Interviewer: A phenylalanine sits on one of the target's helices, flanked by glutamates. What protein is this, and what faces it?

Designer: The target is an Hpt domain-containing protein from an unclassified Psychrosphaera, possibly just one domain of it, and the binder is a nanobody. All structures and binding effects here come from computational prediction, not laboratory measurement.

Interviewer: The target sequence is: MMGEETLLKELLALFIEQTRLEIEGLFELLEQKDFIQISHVCHALKGAASNIGANKLNAICFKLELASGSTDISNCLELMQELNDEYVAFKSAIEHELK

The starting nanobody is: QVQLQESGGGLVQAGGSLRLSCAASGTTSSIYIMGWYRQAPGKEREFVATIFRRGTTDYADSVKGRFTISRDNAKNTVYLQMNSLKPEDTAVYYCAVITRDRSSGGVWNRYWGQGTQVTVSS

Predicted complex (target, then binder):
């Protein structure tokens, strides 16, 4: 029977991989000016980050969701870069924890 | 490590023109996004213009109609044509690029140039 630590590791790994894919796609969506889809992706990431307790990622997703509504390419780009940077920090911290 | 070399800055009278260039080296990855930022004395760095790999552009409101960003993908070089220059355009101009650099562990990584001075006299 799977222990709670093993379940947490699996949830974190899924979150890390899914977040990687979504960040990769956000930059492409911005080039296409698909702010509706950017908003949907940010909303989903915000919820996933909240569930995992990734508070810094959650906060950036919230800001980016709001920024997508203003259709401001440069503001969205800066927030997407913040999201990328925080993702790297989060992934590194989790990988050290789970060793 | 991506290295950026800006050029084309200088002193020009109001109403004049300058063309900035920024060449990126040290990567085999395609550079996805290239852009220009500026920082005037005592102010925060501000966005000027950006260009995506496929040519989508965006500009700060303060430069729309006067500045044009372009890129040469084969040379990994971005340009900023600056026309109808005003004294308030005086700043250090920084090139920035975003690329996939797997060595840093990120999905998209941004690199900055050293900056080039643009001075517009009245």
């Amino acid at each position: 029977m799977m222990g709670e630590e093993t379940l947490l590791k699996e949830l974190l790994a899924l979150f890390i991989e899914q977040t990687r894919l979504e960040i990769e796609g956000l930059f492409e969506l911005l080039e296409q000016k698909d702010f509706i889809q950017i908003s949907h992706v940010c909303h989903a990431l915000k919820g996933a980050a909240s569930n995992i307790g990734a508070n810094k990622l959650n906060a950036i997703c919230f800001k980016l969701e709001l920024a997508s509504g203003s259709t401001d390419i440069s503001n969205c780009l800066e927030l997407m870069q913040e999201l990328n940077d925080e993702y790297v920090a989060f992934k590194s911290a989790i990988e050290h924890e789970l060793k | 490590q991506v290295q950026l070399q800006e050029s084309g800055g200088g002193l020009v009278q109001a109403g004049g023109s300058l063309r900035l260039s920024c060449a990126a080296s040290g990567t085999t990855s395609s550079i996805y996004i290239m852009g220009w930022y500026r920082q005037a004395p005592g102010k925060e760095r501000e966005f000027v213009a950006t260009i995506f790999r496929r040519g989508t552009t965006d500009y700060a409101d303060s430069v729309k109609g006067r500045f044009t960003i372009s890129r040469d993908n084969a040379k990994n070089t971005v340009y900023l044509q600056m026309n109808s220059l005003k004294p308030e355009d005086t700043a250090v101009y920084y090139c920035a690029v975003i690329t996939r650099d797997r060595s840093s562990g990120g999905v998209w990584n941004r690199y900055w140039g050293q900056g080039t001075q643009v001075t517009v006299s009245s």

How do I read the positions?

Designer: Numbering is sequential along each chain, not by an antibody scheme. Mutated residues are always the binder's, and the partners they touch are the target's, such as that phenylalanine, F27. Each round is compared with the parent sequence, the best design so far.

Interviewer: Round one makes Y32F, R54S and G106L. In CDR1, Y32 lies against F27 and hydrogen-bonds to E28 and E31. In CDR2, R54 forms a salt bridge with E28, while G106 in CDR3 grazes V88. What happens?

Designer: Predicted binding is essentially unchanged, so the parent sequence stays. F32 keeps the packing, S54 hydrogen-bonds to E31 and L106 meets V88. These may offset the lost salt bridge and hydrogen bonds, including backbone bonds from the binder's G105 and V107.

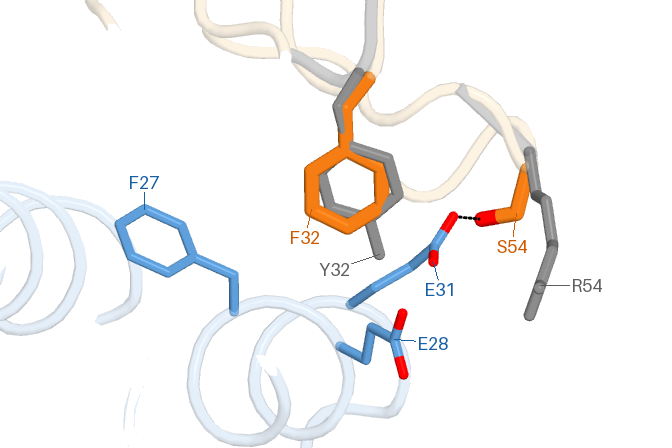
Y32F and R54S near target F27, E28 and E31, with old side chains gray, new ones orange and target residues blue. Throughout, dashed lines are the polar contacts of just the one model drawn; only those that persist from model to model count as bonds in the text.

Interviewer: What about Y32L with W108F? W108, in CDR3, covers I23, E24 and F27, and its backbone bonds to Q81 and N84.

Designer: Predicted binding is improved, and this becomes the parent sequence. L32 has no lasting contact, while F108 keeps the packing and the N84 bond, and the binder's I98 reaches Q81. The smaller ring may fit better, though neither mutation is isolated.

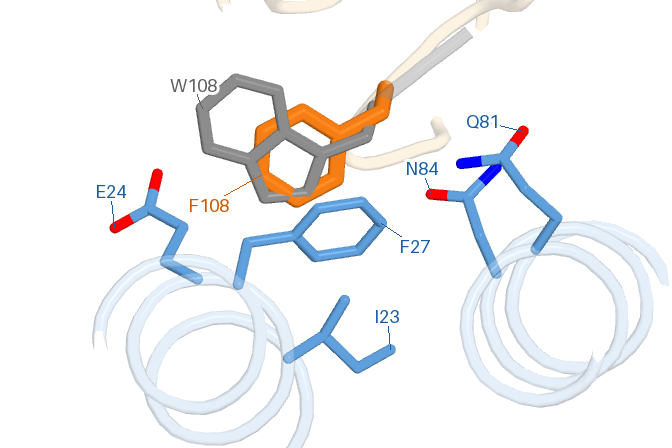
W108F beside target I23, E24, F27, Q81 and N84.

Interviewer: Next come I33L, R100L and F108T. I33 touches F27 and L77, R100 pairs with E24, and F108 covers I23, E24 and F27.

Designer: The modelled interaction gets much weaker. L33 loses F27, L100 touches E24 without a salt bridge, and T108 leaves I23 and E24. Threonine is probably too small to cover that patch.

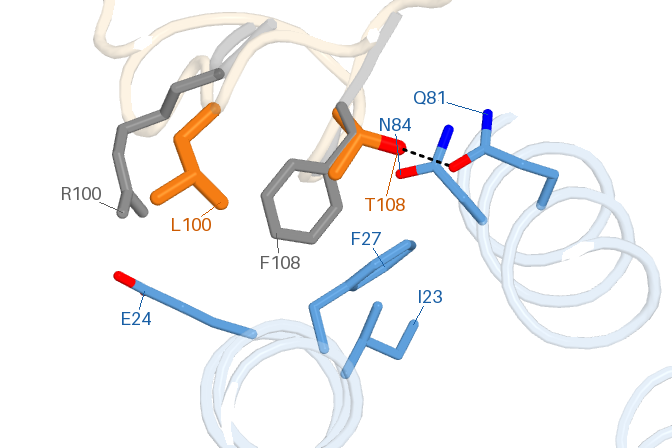
F108T and R100L with target I23, E24, F27, Q81 and N84.

Interviewer: And F52I, T57L and R110E? In CDR2, F52 rests against L30, E31 and I73, and T57 skims K33. In CDR3, R110 forms a salt bridge with E78.

Designer: The predicted effect is strongly negative, with no reliable placement of the binder. Losing the ring or putting an acid opposite E78 could each be responsible.

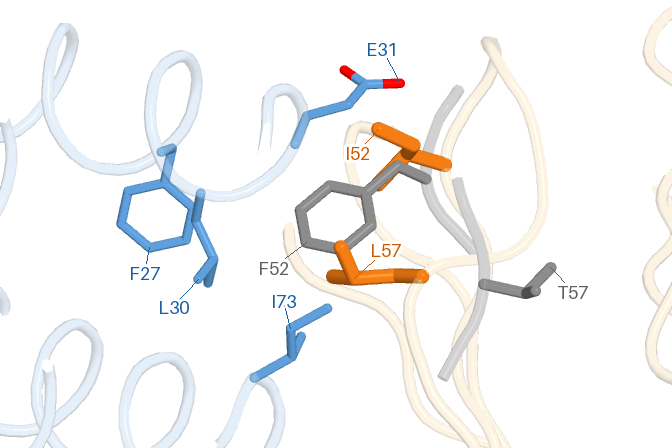
F52I and T57L, laid onto the earlier design's pose, near target F27, L30, E31 and I73.

Interviewer: Round five tries T56S and V107I. T56 touches E31 and K33 and bonds to the E31 backbone. V107 nestles among R20, I23, E24 and Y87.

Designer: Predicted binding is reduced. S56 keeps only the hydrogen bond. I107 retains valine's partners, but the binder's F108 loses I23, so the extra bulk may displace its neighbour.

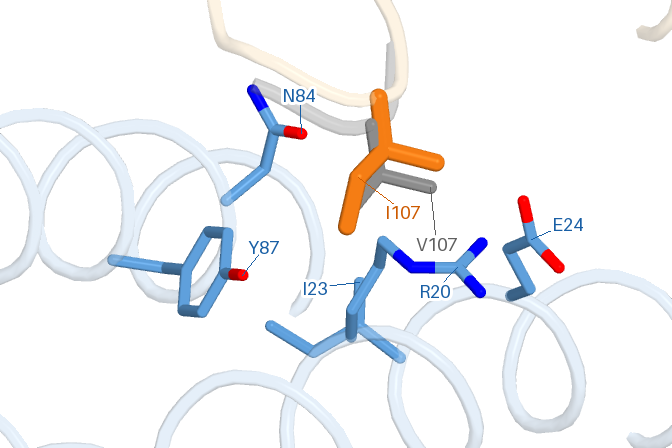
V107I among target R20, I23, E24, N84 and Y87.

Interviewer: G105N and R110I alter the glycine whose backbone bonds to K91 and the arginine paired with E78. How do they fare?

Designer: This variant is predicted to bind far more weakly. Both links disappear, and the new side chains hardly reach the target. Glycine may allow a backbone shape the loop needs, and isoleucine offers no charge to an acidic surface.

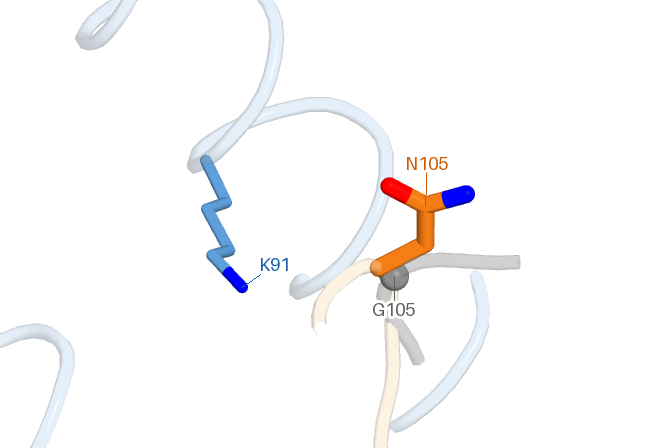
G105N near target K91.

Interviewer: Now R100L, G106A and F108W. R100 pairs with E24, G106 is at the fringe near V88, and F108 is against I23, E24 and F27.

Designer: The modelled interaction gets weaker, even though W108 reaches M80 and Q81 and the binder's R102 takes over the E24 salt bridge. The contacts don't explain it, but it fits round two's possible preference for phenylalanine.

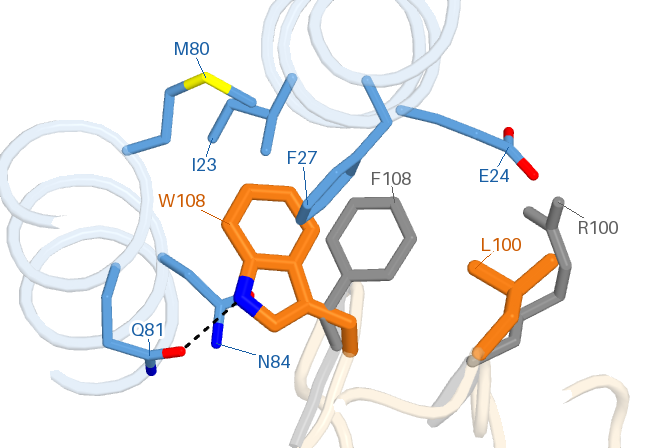
F108W and R100L with target I23, E24, F27, M80, Q81 and N84.

Interviewer: What of G55R, V107S and F108L? G55 only brushes E31, while V107 and F108 sit together over I23 and E24.

Designer: They are predicted to be very damaging, and the binder finds no dependable position. A polar serine and the loss of the ring probably strip hydrophobic cover from the helix, though R55 may contribute.

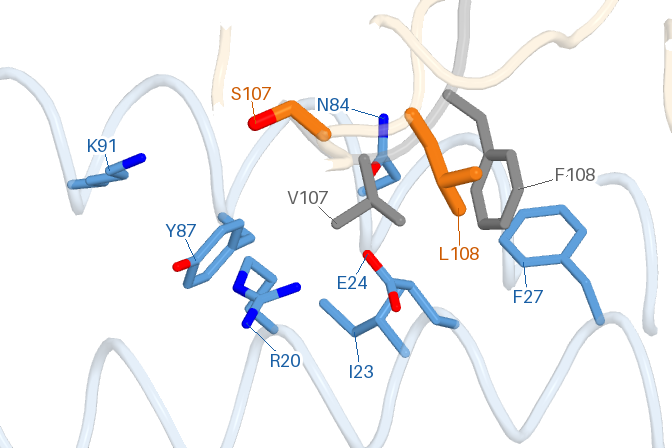
F108L and V107S near target R20, I23, E24, F27, N84 and Y87.

Interviewer: Round nine combines F52I, V107A and F108Y, at the ring against L30 and I73 and the same pair over I23.

Designer: Predicted binding is sharply reduced, again without a credible docked arrangement. Shrinking residues in both loops may remove too much packing, so tyrosine cannot be judged separately.

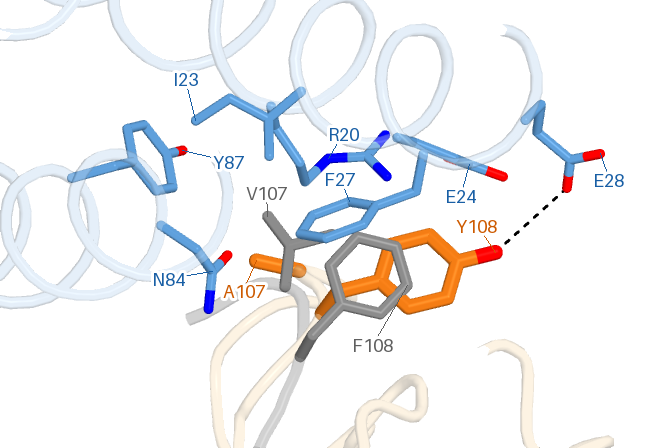
F108Y and V107A near target R20, I23, E24, F27, N84 and Y87.

Interviewer: Then T50I, T57K and R110K. Both threonines make glancing contact around I73, and R110 pairs with E78.

Designer: The set is predicted to be tolerated, with no clear gain, so the parent sequence stands. I50 and K57 remain peripheral. K110 lies against Q81 without the salt bridge, suggesting that positive charge may matter more than that exact pairing.

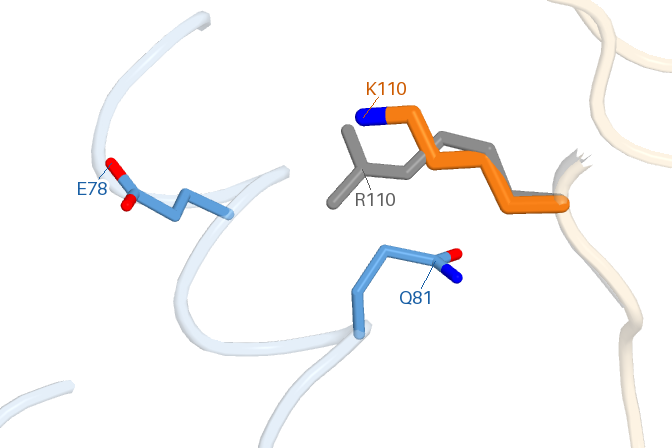
R110K beside target E78 and Q81.

Interviewer: How about T56S, S104T and N109D? T56 touches E31 and K33. In CDR3, S104 grazes V88 and N109 has no regular partner.

Designer: This design is predicted to bind more tightly and becomes the parent sequence. S56 still holds E31, while T104 and D109 make no lasting contact. Elsewhere, the binder's L32 meets F27, T57 bonds through its backbone to K33 and F108 reaches M80, although I98 loses L77 and Q81. The loops may settle differently. T56S also appears in round five, so serine alone is no clear explanation.

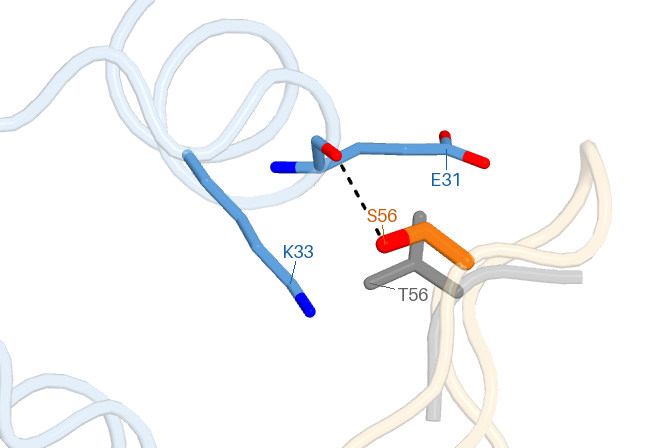
T56S beside target E31 and K33.

Interviewer: Next are R53S and R54G. R53 hardly touches E31, while R54 now forms salt bridges with E28 and E31.

Designer: The predicted effect is negative. G54 keeps only the backbone bond to E31, and the binder's L32 leaves F27. Lost charge pairing is a plausible cause. Serine at 54, tolerated in round one, can at least hydrogen-bond through its side chain.

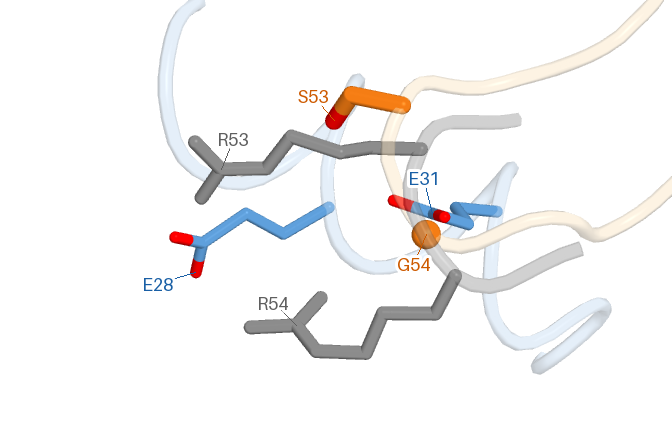
R54G and R53S near target E28 and E31.

Interviewer: Round thirteen has L32F, F52V and F108N. L32 touches F27, F52 covers L30 and I73, and F108 spans I23, F27 and M80.

Designer: The modelled interaction gets far weaker, with no trustworthy complex. Since F32 is tolerated in round one, removing the rings at 52 and 108 is the likelier cause.

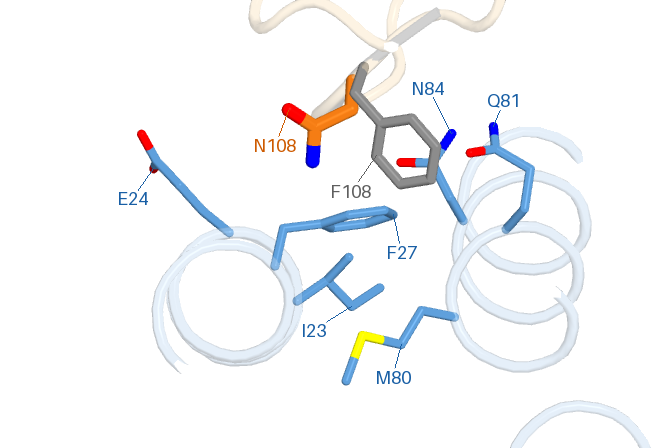
F108N near target I23, E24, F27, M80, Q81 and N84.

Interviewer: Suppose R53S and R54G, at the arginines facing E28 and E31, come with T99V, at a CDR3 position without a steady partner?

Designer: Predicted binding is reduced here too. V99 makes no lasting contact and the same salt bridges vanish, so it apparently offers no compensation.

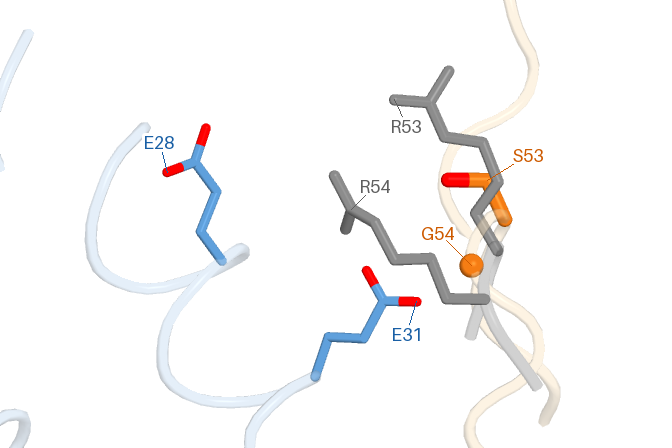
R54G and R53S with target E28 and E31.

Interviewer: And R100Y, G106Y and R110N? R100 has no stable contact in this parent sequence, G106 skims N84 and V88, and R110 pairs with E78.

Designer: The predicted effect is severely negative, leaving the binder's position uncertain. Position 110 again loses its positive charge, and the tyrosines may crowd the loop.

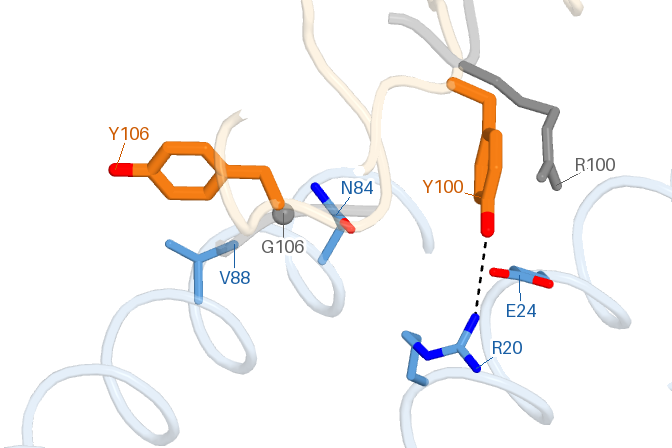
G106Y and R100Y near target R20, E24, N84 and V88.

Interviewer: What do F52V and R54K do? F52 lies against L30, E31 and I73, and R54 pairs with E28 and E31.

Designer: The variant is predicted to bind much more weakly, with no convincing placement. Lysine preserves the charge, so suspicion falls mainly on the missing ring.

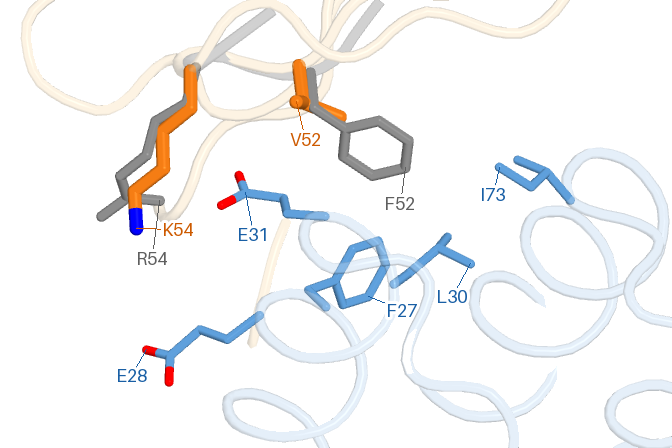
F52V and R54K near target F27, E28, L30, E31 and I73.

Interviewer: Now T28I, I33V and R100P. I33 touches F27 and L77, while T28 in CDR1 and R100 have no steady partners.

Designer: These are predicted to be advantageous and are carried into the parent sequence. V33 keeps F27 but loses L77, and I28 and P100 make no lasting contact. The contacts don't account for the gain, though proline might stiffen CDR3.

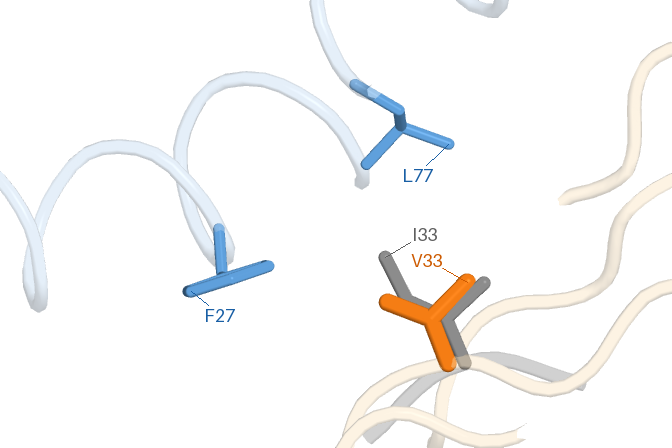
I33V beside target F27 and L77.

Interviewer: What about F52P and I98Q? F52 covers L30, E31 and I73, and I98 in CDR3 rests against F27.

Designer: Predicted binding is greatly reduced, and no reliable arrangement emerges. Proline removes the aromatic ring and may distort CDR2, while glutamine puts a polar group against F27.

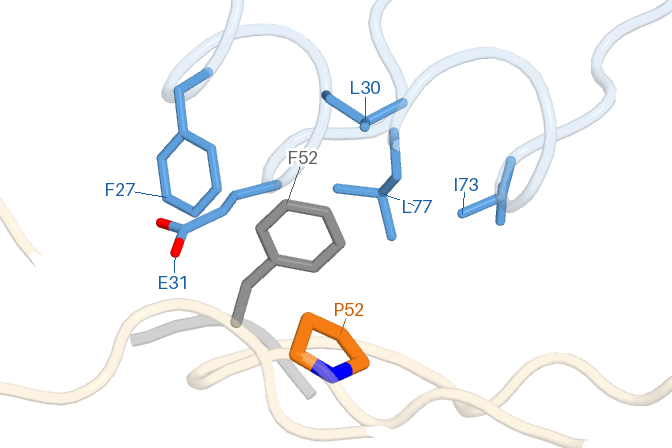
F52P near target F27, L30, E31, I73 and L77.

Interviewer: Which design is best overall?

Designer: The one from round seventeen, carrying T28I, Y32L, I33V, T56S, R100P, S104T, W108F and N109D. It is predicted to bind far more tightly than the start, with a confidently modelled interface.

Its sequence is: QVQLQESGGGLVQAGGSLRLSCAASGTISSILVMGWYRQAPGKEREFVATIFRRGSTDYADSVKGRFTISRDNAKNTVYLQMNSLKPEDTAVYYCAVITPDRSTGGVFDRYWGQGTQVTVSS

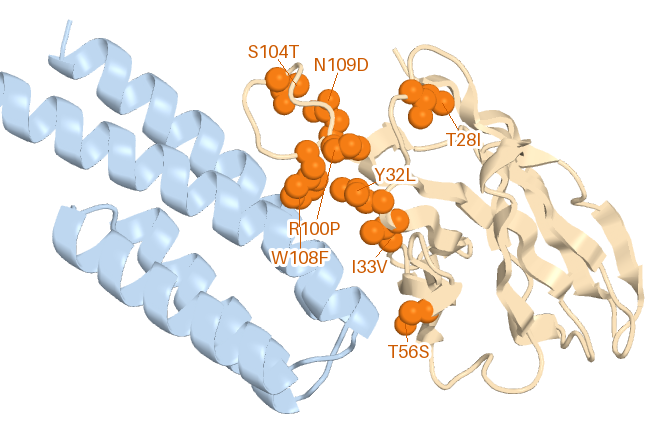
The whole final complex, target pale blue and binder pale orange, with side chains that differ from the start as orange spheres.

Interviewer: So what does this target want from a binder?

Designer: The predictions favor hydrophobic cover for the target's F27, supplied by the binder's L32, V33, I98 and F108. They favor phenylalanine at 108, reaching I23 and M80, with a compact valine at 107. They also favor phenylalanine at 52, against L30 and I73, as every variant replacing it loses a reliable placement.

Around that core, they favor arginine at 54 facing E28 and E31, a positive residue at 110 near E78, and glycine at 105, whose backbone bonds to K91. Avoid small or polar replacements at 52, 107 and 108, glycine at 54, and neutral or acidic residues at 110. Since mutations always come in groups, each of these preferences is an inference.